# Tuning a nanobody against an HxlR-type protein

How does a binder grip a surface rich in acids, amides and hydroxyls? Such groups are already comfortable in water, so a partner must offer well-placed hydrogen bonds or a close fit in exchange. This site, on a bacterial HTH HxlR-type domain-containing protein, poses that problem across strands, loops and helices.

Target: MPGRPVRGSDTGRPLMAALDLFGRRWVLRIVWELRDGPVGFRALQQRCDNMSSSVLRQRLTELLEARIVTQQPDTTYTLSELGHEAHQALRPLADWSEKWSQP

Starting nanobody: QVQLVESGGGLVQAGDSLRLSCAASGRTFSLTYMGWFRQAPGKERERVASILTGSGRTWYADSVKGRFTISRDNAKRTLYLQMNTLKPEDTAVYYCAATDDDQEHYWGQGTQVTVSS

Modelled complex:
């Protein structure tokens, strides 16, 4: 969450909080897999290379607390409004990283 | 607290159109998500369409894309589902559902849609 101490900052600046969250294993992958609408827990697990249930549950809890993900009335997960904005904000970086990876 | 009441269901013939309404009352300003679900006898409830209340971003199940349209009238606090080119496979009880900013979920009582061939 913004305002908590994070790597490289004692004050918990929002950008550093975002980088700390999105730098955790599987977090960006989960956001990517939720981009096109609601996904249930087991389907999301399968899309994320069958990561352990405990790790997936922990990551979803973190994303729910950060208001990036929301759970729907049928228990599926989707990106929140903020989650969709974060996904869009990350797309230029993803595009740039493809260029960066070329010889 | 939010209450949801569906209306507009009925018996129609294949190829017809029907418009469902869902009147929301209570703390409707806190809703972040609204959607339509349906359940046919002996089948699991399935997601039909949804809308994010802020951006208006929509989602549709593949089985209804191009035929159904979800929309919301903020002034009347009403969610709609316009169902065109109805098929017998669309026969179900249709439920309105919503989620608020505290992750509380609300369901309506459902309205029956029957599509005869």
């Amino acid at each position: 969450m913004p305002g908590r101490p994070v790597r490289g900052s004692d004050t918990g600046r929002p950008l550093m909080a975002a980088l700390d969250l999105f730098g955790r294993r599987w977090v960006l992958r989960i956001v990517w897999e939720l981009r096109d609408g609601p996904v249930g827990f087991r389907a999301l697990q399968q899309r994320c290379d069958n990561m352990s249930s405990s790790v997936l549950r922990q990551r979803l809890t973190e994303l729910l607390e950060a208001r990036i993900v929301t759970q729907q009335p049928d228990t599926t997960y989707t990106l929140s409004e903020l989650g969709h904005e974060a996904h869009q904000a990350l797309r230029p970086l993803a595009d740039w990283s493809e260029k960066w990876s070329q010889p | 607290q939010v209450q949801l009441v569906e209306s507009g269901g009925g018996l129609v013939q294949a190829g017809d159109s029907l418009r469902l309404s869902c009147a929301a009352s209570g703390r409707t300003f806190s809703l972040t998500y609204m959607g339509w679900f349906r359940q046919a006898p002996g089948k699991e409830r399935e997601r039909v369409a949804s809308i994010l209340t802020g951006s208006g971003r929509t989602w549709y199940a593949d089985s209804v894309k191009g035929r159904f349209t979800i929309s919301r009238d903020n002034a009347k606090r009403t969610l709609y589902l316009q169902m065109n080119t109805l098929k017998p496979e669309d026969t179900a009880v249709y439920y309105c559902a919503a989620t608020d900013d505290d992750q509380e979920h609300y369901w309506g009582q459902g309205t029956q849609v029957t599509v005869s061939s």

Numbering is sequential along each chain and follows no antibody scheme. All structures and outcomes here are computed, not measured. Each round makes one mutation in the nanobody and compares it with the baseline, the best design so far.

## Round 1: L52N

How would you rate L52N as a change to binding?

Result: Very harmful, the prediction says. In CDR2, L52 packs against the target's helical E81. With asparagine, the complex has no reliable pose, so new contacts cannot be read. A shorter, polar side chain may be a poor substitute for leucine's nonpolar surface.

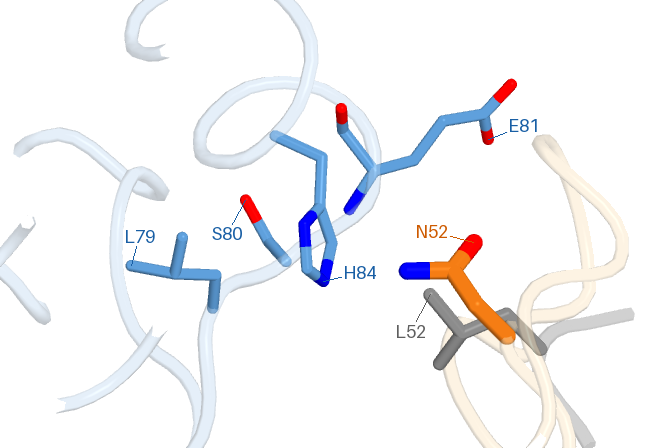
L52N near target L79, S80, E81 and H84, with the old side chain gray, the new one orange and target residues blue. These views use one predicted model apiece and draw its polar contacts as dashes; the description keeps to bonds found in a majority of the models.

## Round 2: Q103N

Does Q103N make a stronger binder, a weaker one, or no change?

Result: A weaker binder is predicted. In CDR3, Q103 packs on target T70 and hydrogen-bonds to it and to the backbone of target Q71. Asparagine, one methylene shorter, keeps only the T70 bond, suggesting that reach matters. Binder W59 also loses its bond to the target's D36 backbone.

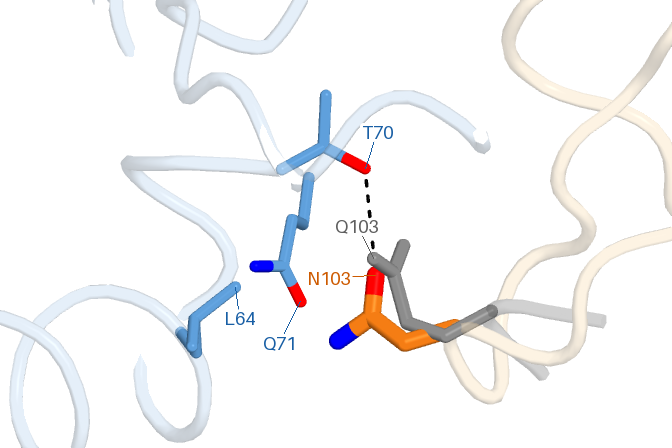
Q103N with target L64, T70 and Q71.

## Round 3: T99L

Where should T99L rank against the baseline?

Result: Far below it in predicted binding. T99 of CDR3 grazes the target from T70 to P73, while leucine grazes only T70 and Q71. These faint contacts do not explain so large a drop.

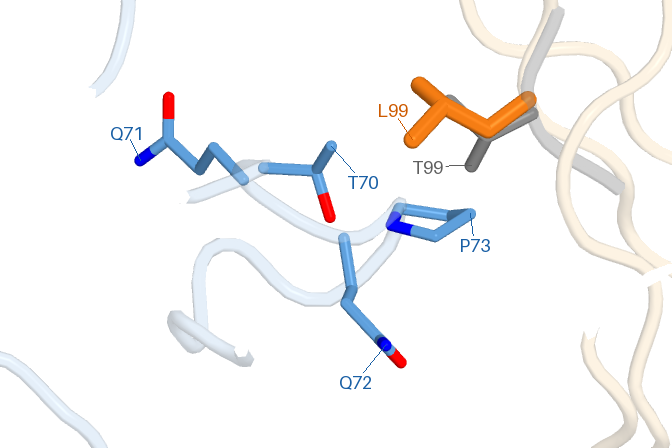
T99L beside target T70, Q71, Q72 and P73.

## Round 4: S55Y

Is the S55Y version a better binder than the baseline?

Result: No, it is predicted to be poorer. S55 in CDR2 hydrogen-bonds to target E81 through both backbone and side chain. Tyrosine keeps the backbone bond, packs on target E81 and E85, and bonds to E85. Those gains apparently do not replace a short hydroxyl placed right at E81.

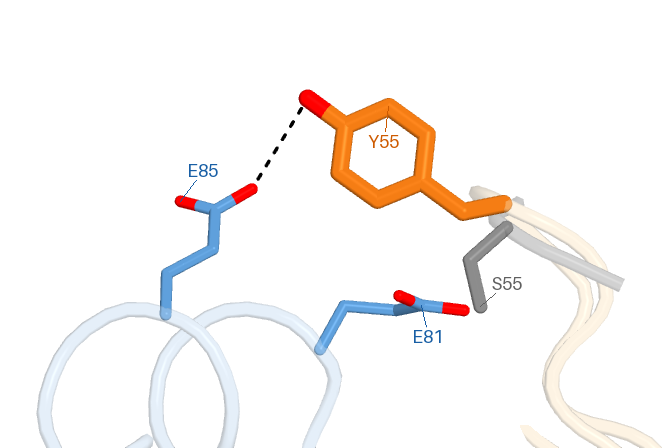
S55Y with target E81 and E85.

## Round 5: L52R

What does L52R do to binding?

Result: Predicted binding is greatly reduced. Arginine might seem a natural partner for target E81, but leucine's packing gives way to a complex with no dependable pose. As with asparagine, the inference is that this position suits a nonpolar group, despite the nearby acid.

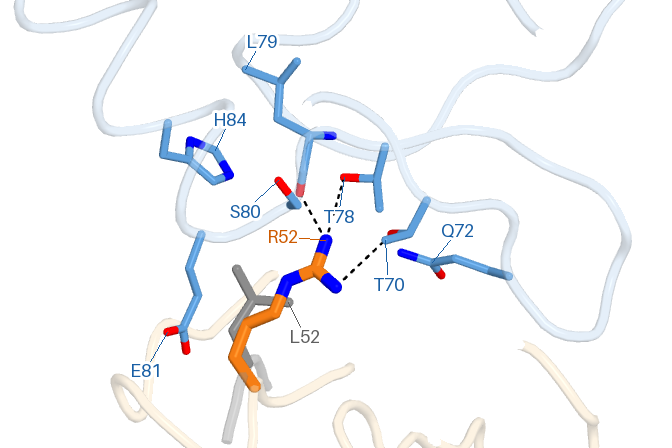
L52R amid target T70, Q72, T78, L79, S80, E81 and H84.

## Round 6: G56L

Is G56L beneficial, harmful or neutral?

Result: Neutral, most likely, according to the prediction. G56 in CDR2 has no lasting target contact, and leucine only brushes target E81. The added bulk seems tolerated but finds little to do. The baseline is still the starting design.

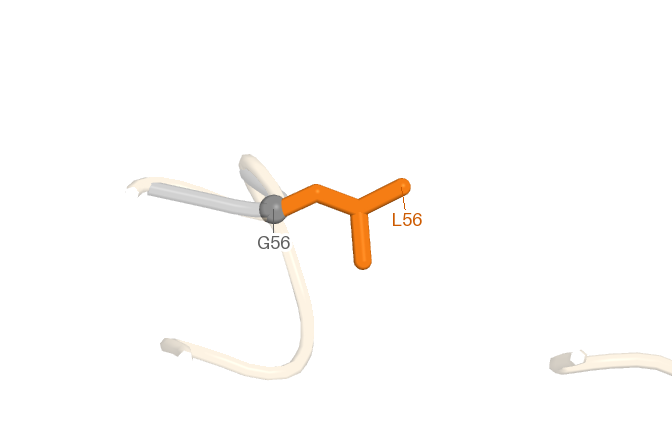
G56L, with no target residue close enough to be drawn.

## Round 7: Y33L

Which bin does Y33L belong in: stronger, weaker or unchanged?

Result: Stronger, as modelled, and it becomes the baseline. Y33 in CDR1 packs on target Q72 and P73, whereas leucine packs on Q72 alone. Binder F37 now packs on both, and binder T99 gains a hydrogen bond to the target's Q71 backbone, though binder H105 leaves Q72. Removing the large ring may let its neighbours settle against this strand.

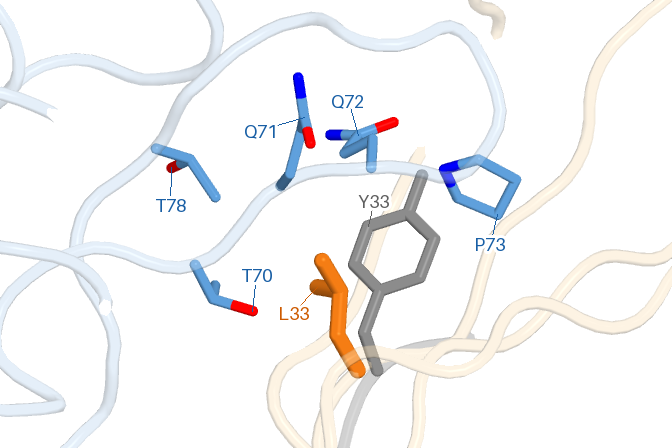
Y33L with target T70, Q71, Q72, P73 and T78.

## Round 8: S50N

How does S50N rank against the baseline?

Result: Above it in predicted binding. S50 of CDR2 scarcely reaches target Q72, but asparagine hydrogen-bonds to it. The longer amide plausibly supplies the polar partner that a glutamine needs when surrounded by packing groups. Binder F37 gives up its packing on target P73. The baseline now carries Y33L and S50N.

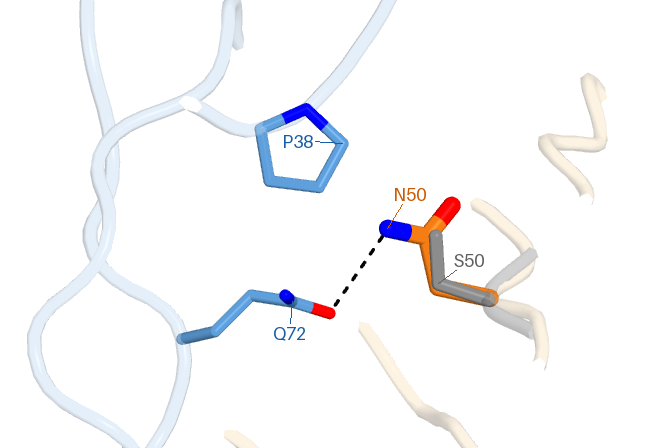
S50N with target P38 and Q72.

## Round 9: D101E

Does D101E give a better binder than the baseline?

Result: No, the two are predicted to be on par. Neither acid holds a steady target contact from this CDR3 position, so the extra length probably has nothing to act on. D101 stays.

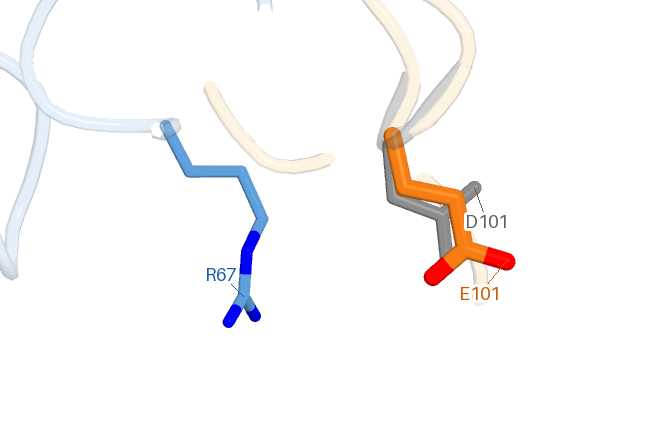
D101E with target R67.

## Round 10: D102N

How would you sum up the effect of D102N?

Result: Predicted binding is essentially unaltered. This neighbouring CDR3 residue makes no persistent target contact as either acid or amide, and its charge seems to matter little. D102 stays.

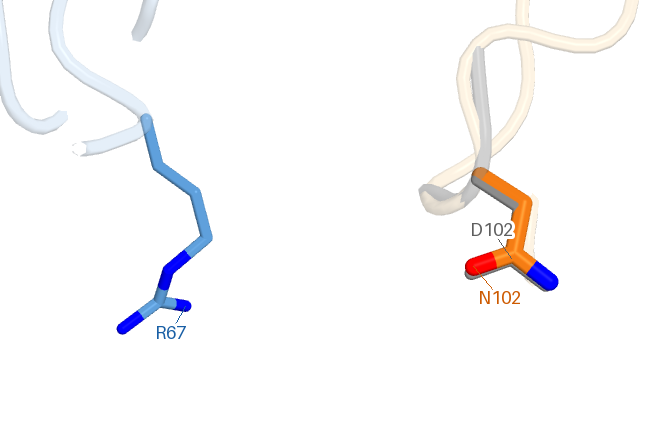
D102N with target R67.

## Round 11: H105N

What rating does H105N deserve?

Result: It is predicted to be very harmful. H105 in CDR3 packs on target Q71 and P73, and asparagine keeps only P73. A small amide can mimic some of histidine's hydrogen bonding, but probably cannot cover the same surface as its ring.

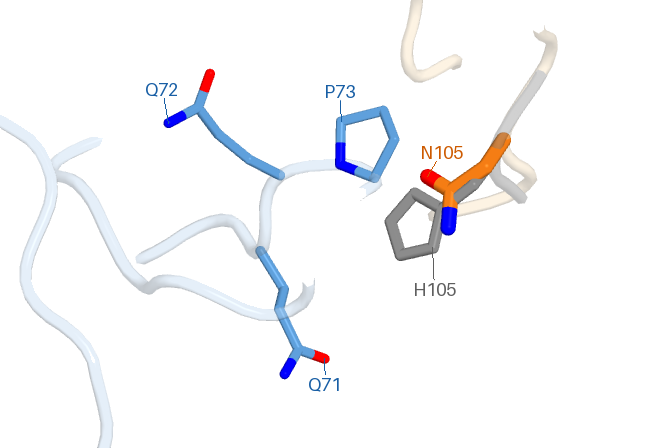
H105N beside target Q71, Q72 and P73.

## Round 12: W59D

Would you sort W59D as stronger, weaker or unchanged?

Result: Far weaker in the prediction. W59 of CDR2 packs on the target's G37 and P38 and hydrogen-bonds to its D36 backbone. Aspartate holds no stable contact, lacking both the broad ring and its NH donor. Binder framework residue R47 also loses its salt bridge to target D74 and its packing on D74 and T76. The tryptophan thus seems to steady more than its own patch.

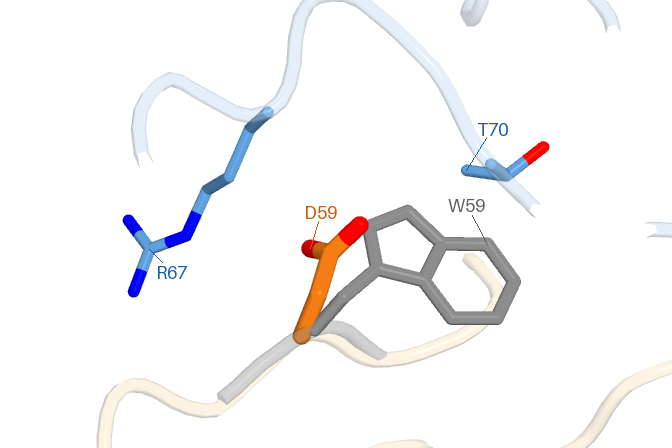
W59D with target R67 and T70, the old binder laid onto the new pose.

## Round 13: L33Y

Where does L33Y stand relative to the baseline?

Result: Far below it in modelled binding. Tyrosine, now alongside binder N50, again packs on target Q72 and P73. Binder F37 loses Q72, binder T99 loses its bond to the Q71 backbone, and binder H105 shifts from Q71 to Q72. This largely undoes round 7 and supports the idea that the ring crowds its neighbours.

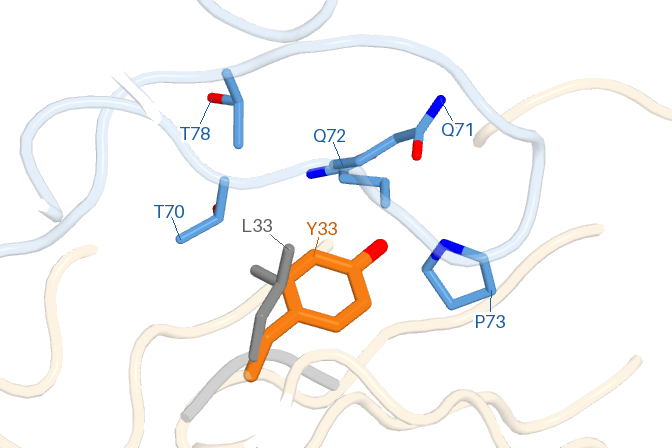
L33Y with target T70, Q71, Q72, P73 and T78.

## Round 14: L52F

Is the L52F variant the better binder?

Result: No, it is expected to bind less well. Phenylalanine extends leucine's packing on target E81 to S80 and H84. Elsewhere, binder F37 loses target Q72 while binder H105 gains it. Unlike the polar replacements, the ring keeps a defined pose, but its bulk may shift the fit along the strand.

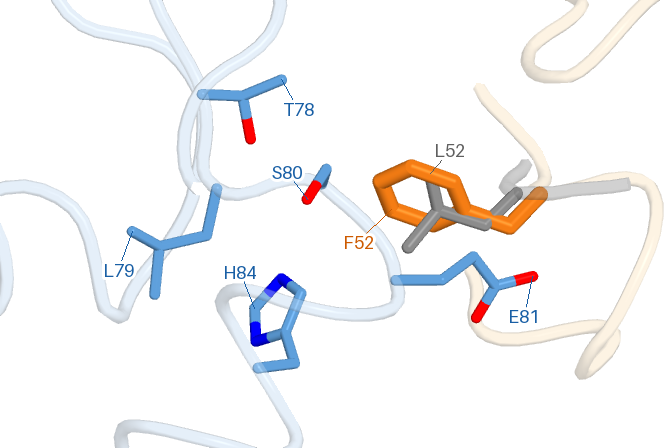
L52F with target T78, L79, S80, E81 and H84.

## Round 15: L33S

What is the consequence of L33S for binding?

Result: A large reduction is predicted. Serine only skims target Q72, where leucine packs. Binder F37 and N50 lose their contacts with Q72 and binder T99 loses its backbone partner at Q71, while binder H105 moves onto Q72. Taken with tyrosine, this suggests that position 33 needs a medium-sized nonpolar group to support its neighbours.

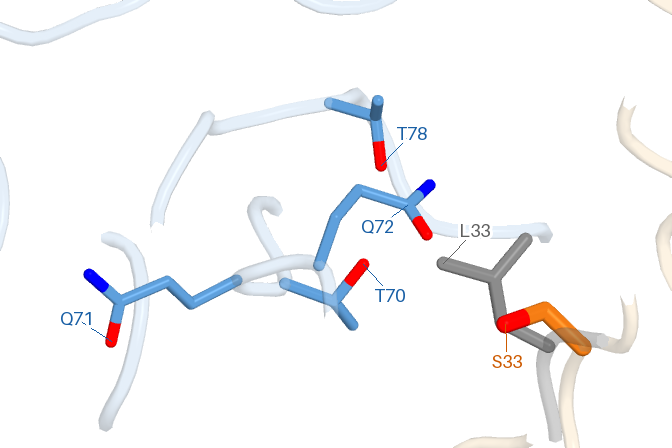
L33S with target T70, Q71, Q72 and T78.

## Round 16: H105L

Would you call H105L beneficial, harmful or neutral?

Result: Harmful, by the prediction. Like asparagine, leucine keeps histidine's packing on target P73 but loses Q71. Binder N50 gains packing on target Q72, which is apparently not enough. Nonpolar bulk alone does not seem to replace the flat ring.

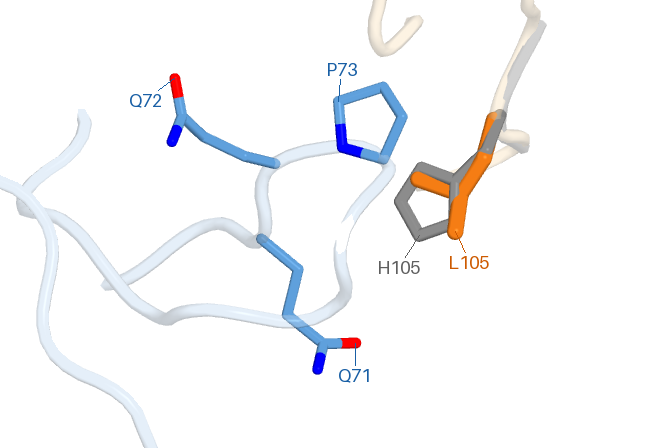
H105L beside target Q71, Q72 and P73.

## Round 17: H105W

Is H105W stronger, weaker or no different?

Result: Weaker, as computed. Tryptophan trades packing on target Q71 for a bond to its backbone, and packs on Q72 and P73. Binder F37 gains target P73, and binder Q103 bonds to the target's L64 backbone. However, binder L33 and F37 both lose Q72, and F37 also loses target D74. The larger ring probably displaces useful packing.

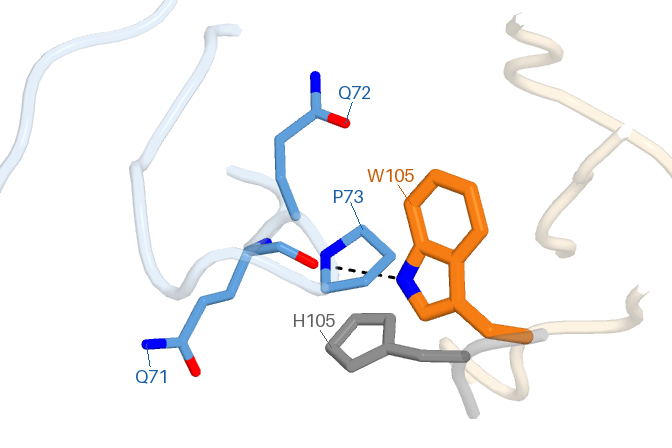
H105W beside target Q71, Q72 and P73.

## The final design

The best design carries Y33L and S50N. It has a confidently modelled interface and ranks far above the start in predicted binding.

Final nanobody: QVQLVESGGGLVQAGDSLRLSCAASGRTFSLTLMGWFRQAPGKERERVANILTGSGRTWYADSVKGRFTISRDNAKRTLYLQMNTLKPEDTAVYYCAATDDDQEHYWGQGTQVTVSS

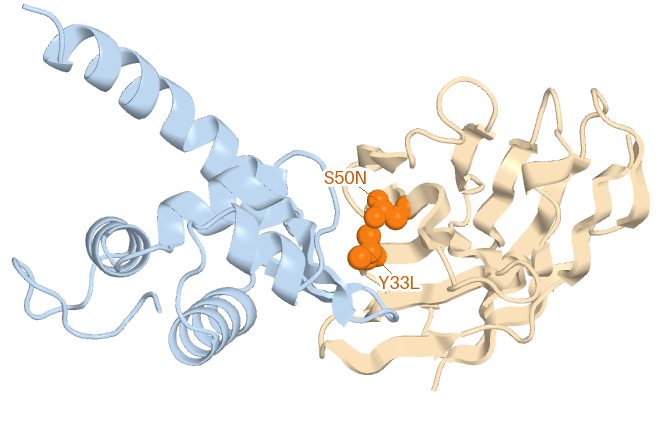
The final complex, with the target pale blue, the binder pale orange and the side chains changed by Y33L and S50N as orange spheres.

## What this target wants

Along the target's T70 to D74 stretch, the predictions favor snug packing combined with hydrogen bonds. Target Q72 suits a medium nonpolar side chain at binder position 33 and an amide at 50. Binder Q103 has the reach for target T70 and the Q71 backbone, which binder T99 also bonds to. At binder position 105, histidine is preferred, and every replacement tried loses packing on Q71.

At the target's D36 to P38 loop, the predictions favor the large ring and donor of binder W59. Binder F37, R47, A97 and W107 cover target P73 and D74 between them, with R47 supplying a salt bridge, though none of these is tested by mutation.

At target E81, the preference is for leucine at binder position 52 and a small hydroxyl at 55, supported by backbone bonds from binder G54 and S55. Binder R57, also untested, engages target H84.

The predictions argue against polar or charged groups at 52, large rings at 33, 52, 55 and 105, leucine at 99, an acid at 59, and shrinking 33 to serine or 103 to asparagine. The mutations tried at 56, 101 and 102 change little. Judge each mutation by its neighbours too, since a side chain can gain contacts while the interface as a whole is predicted to suffer.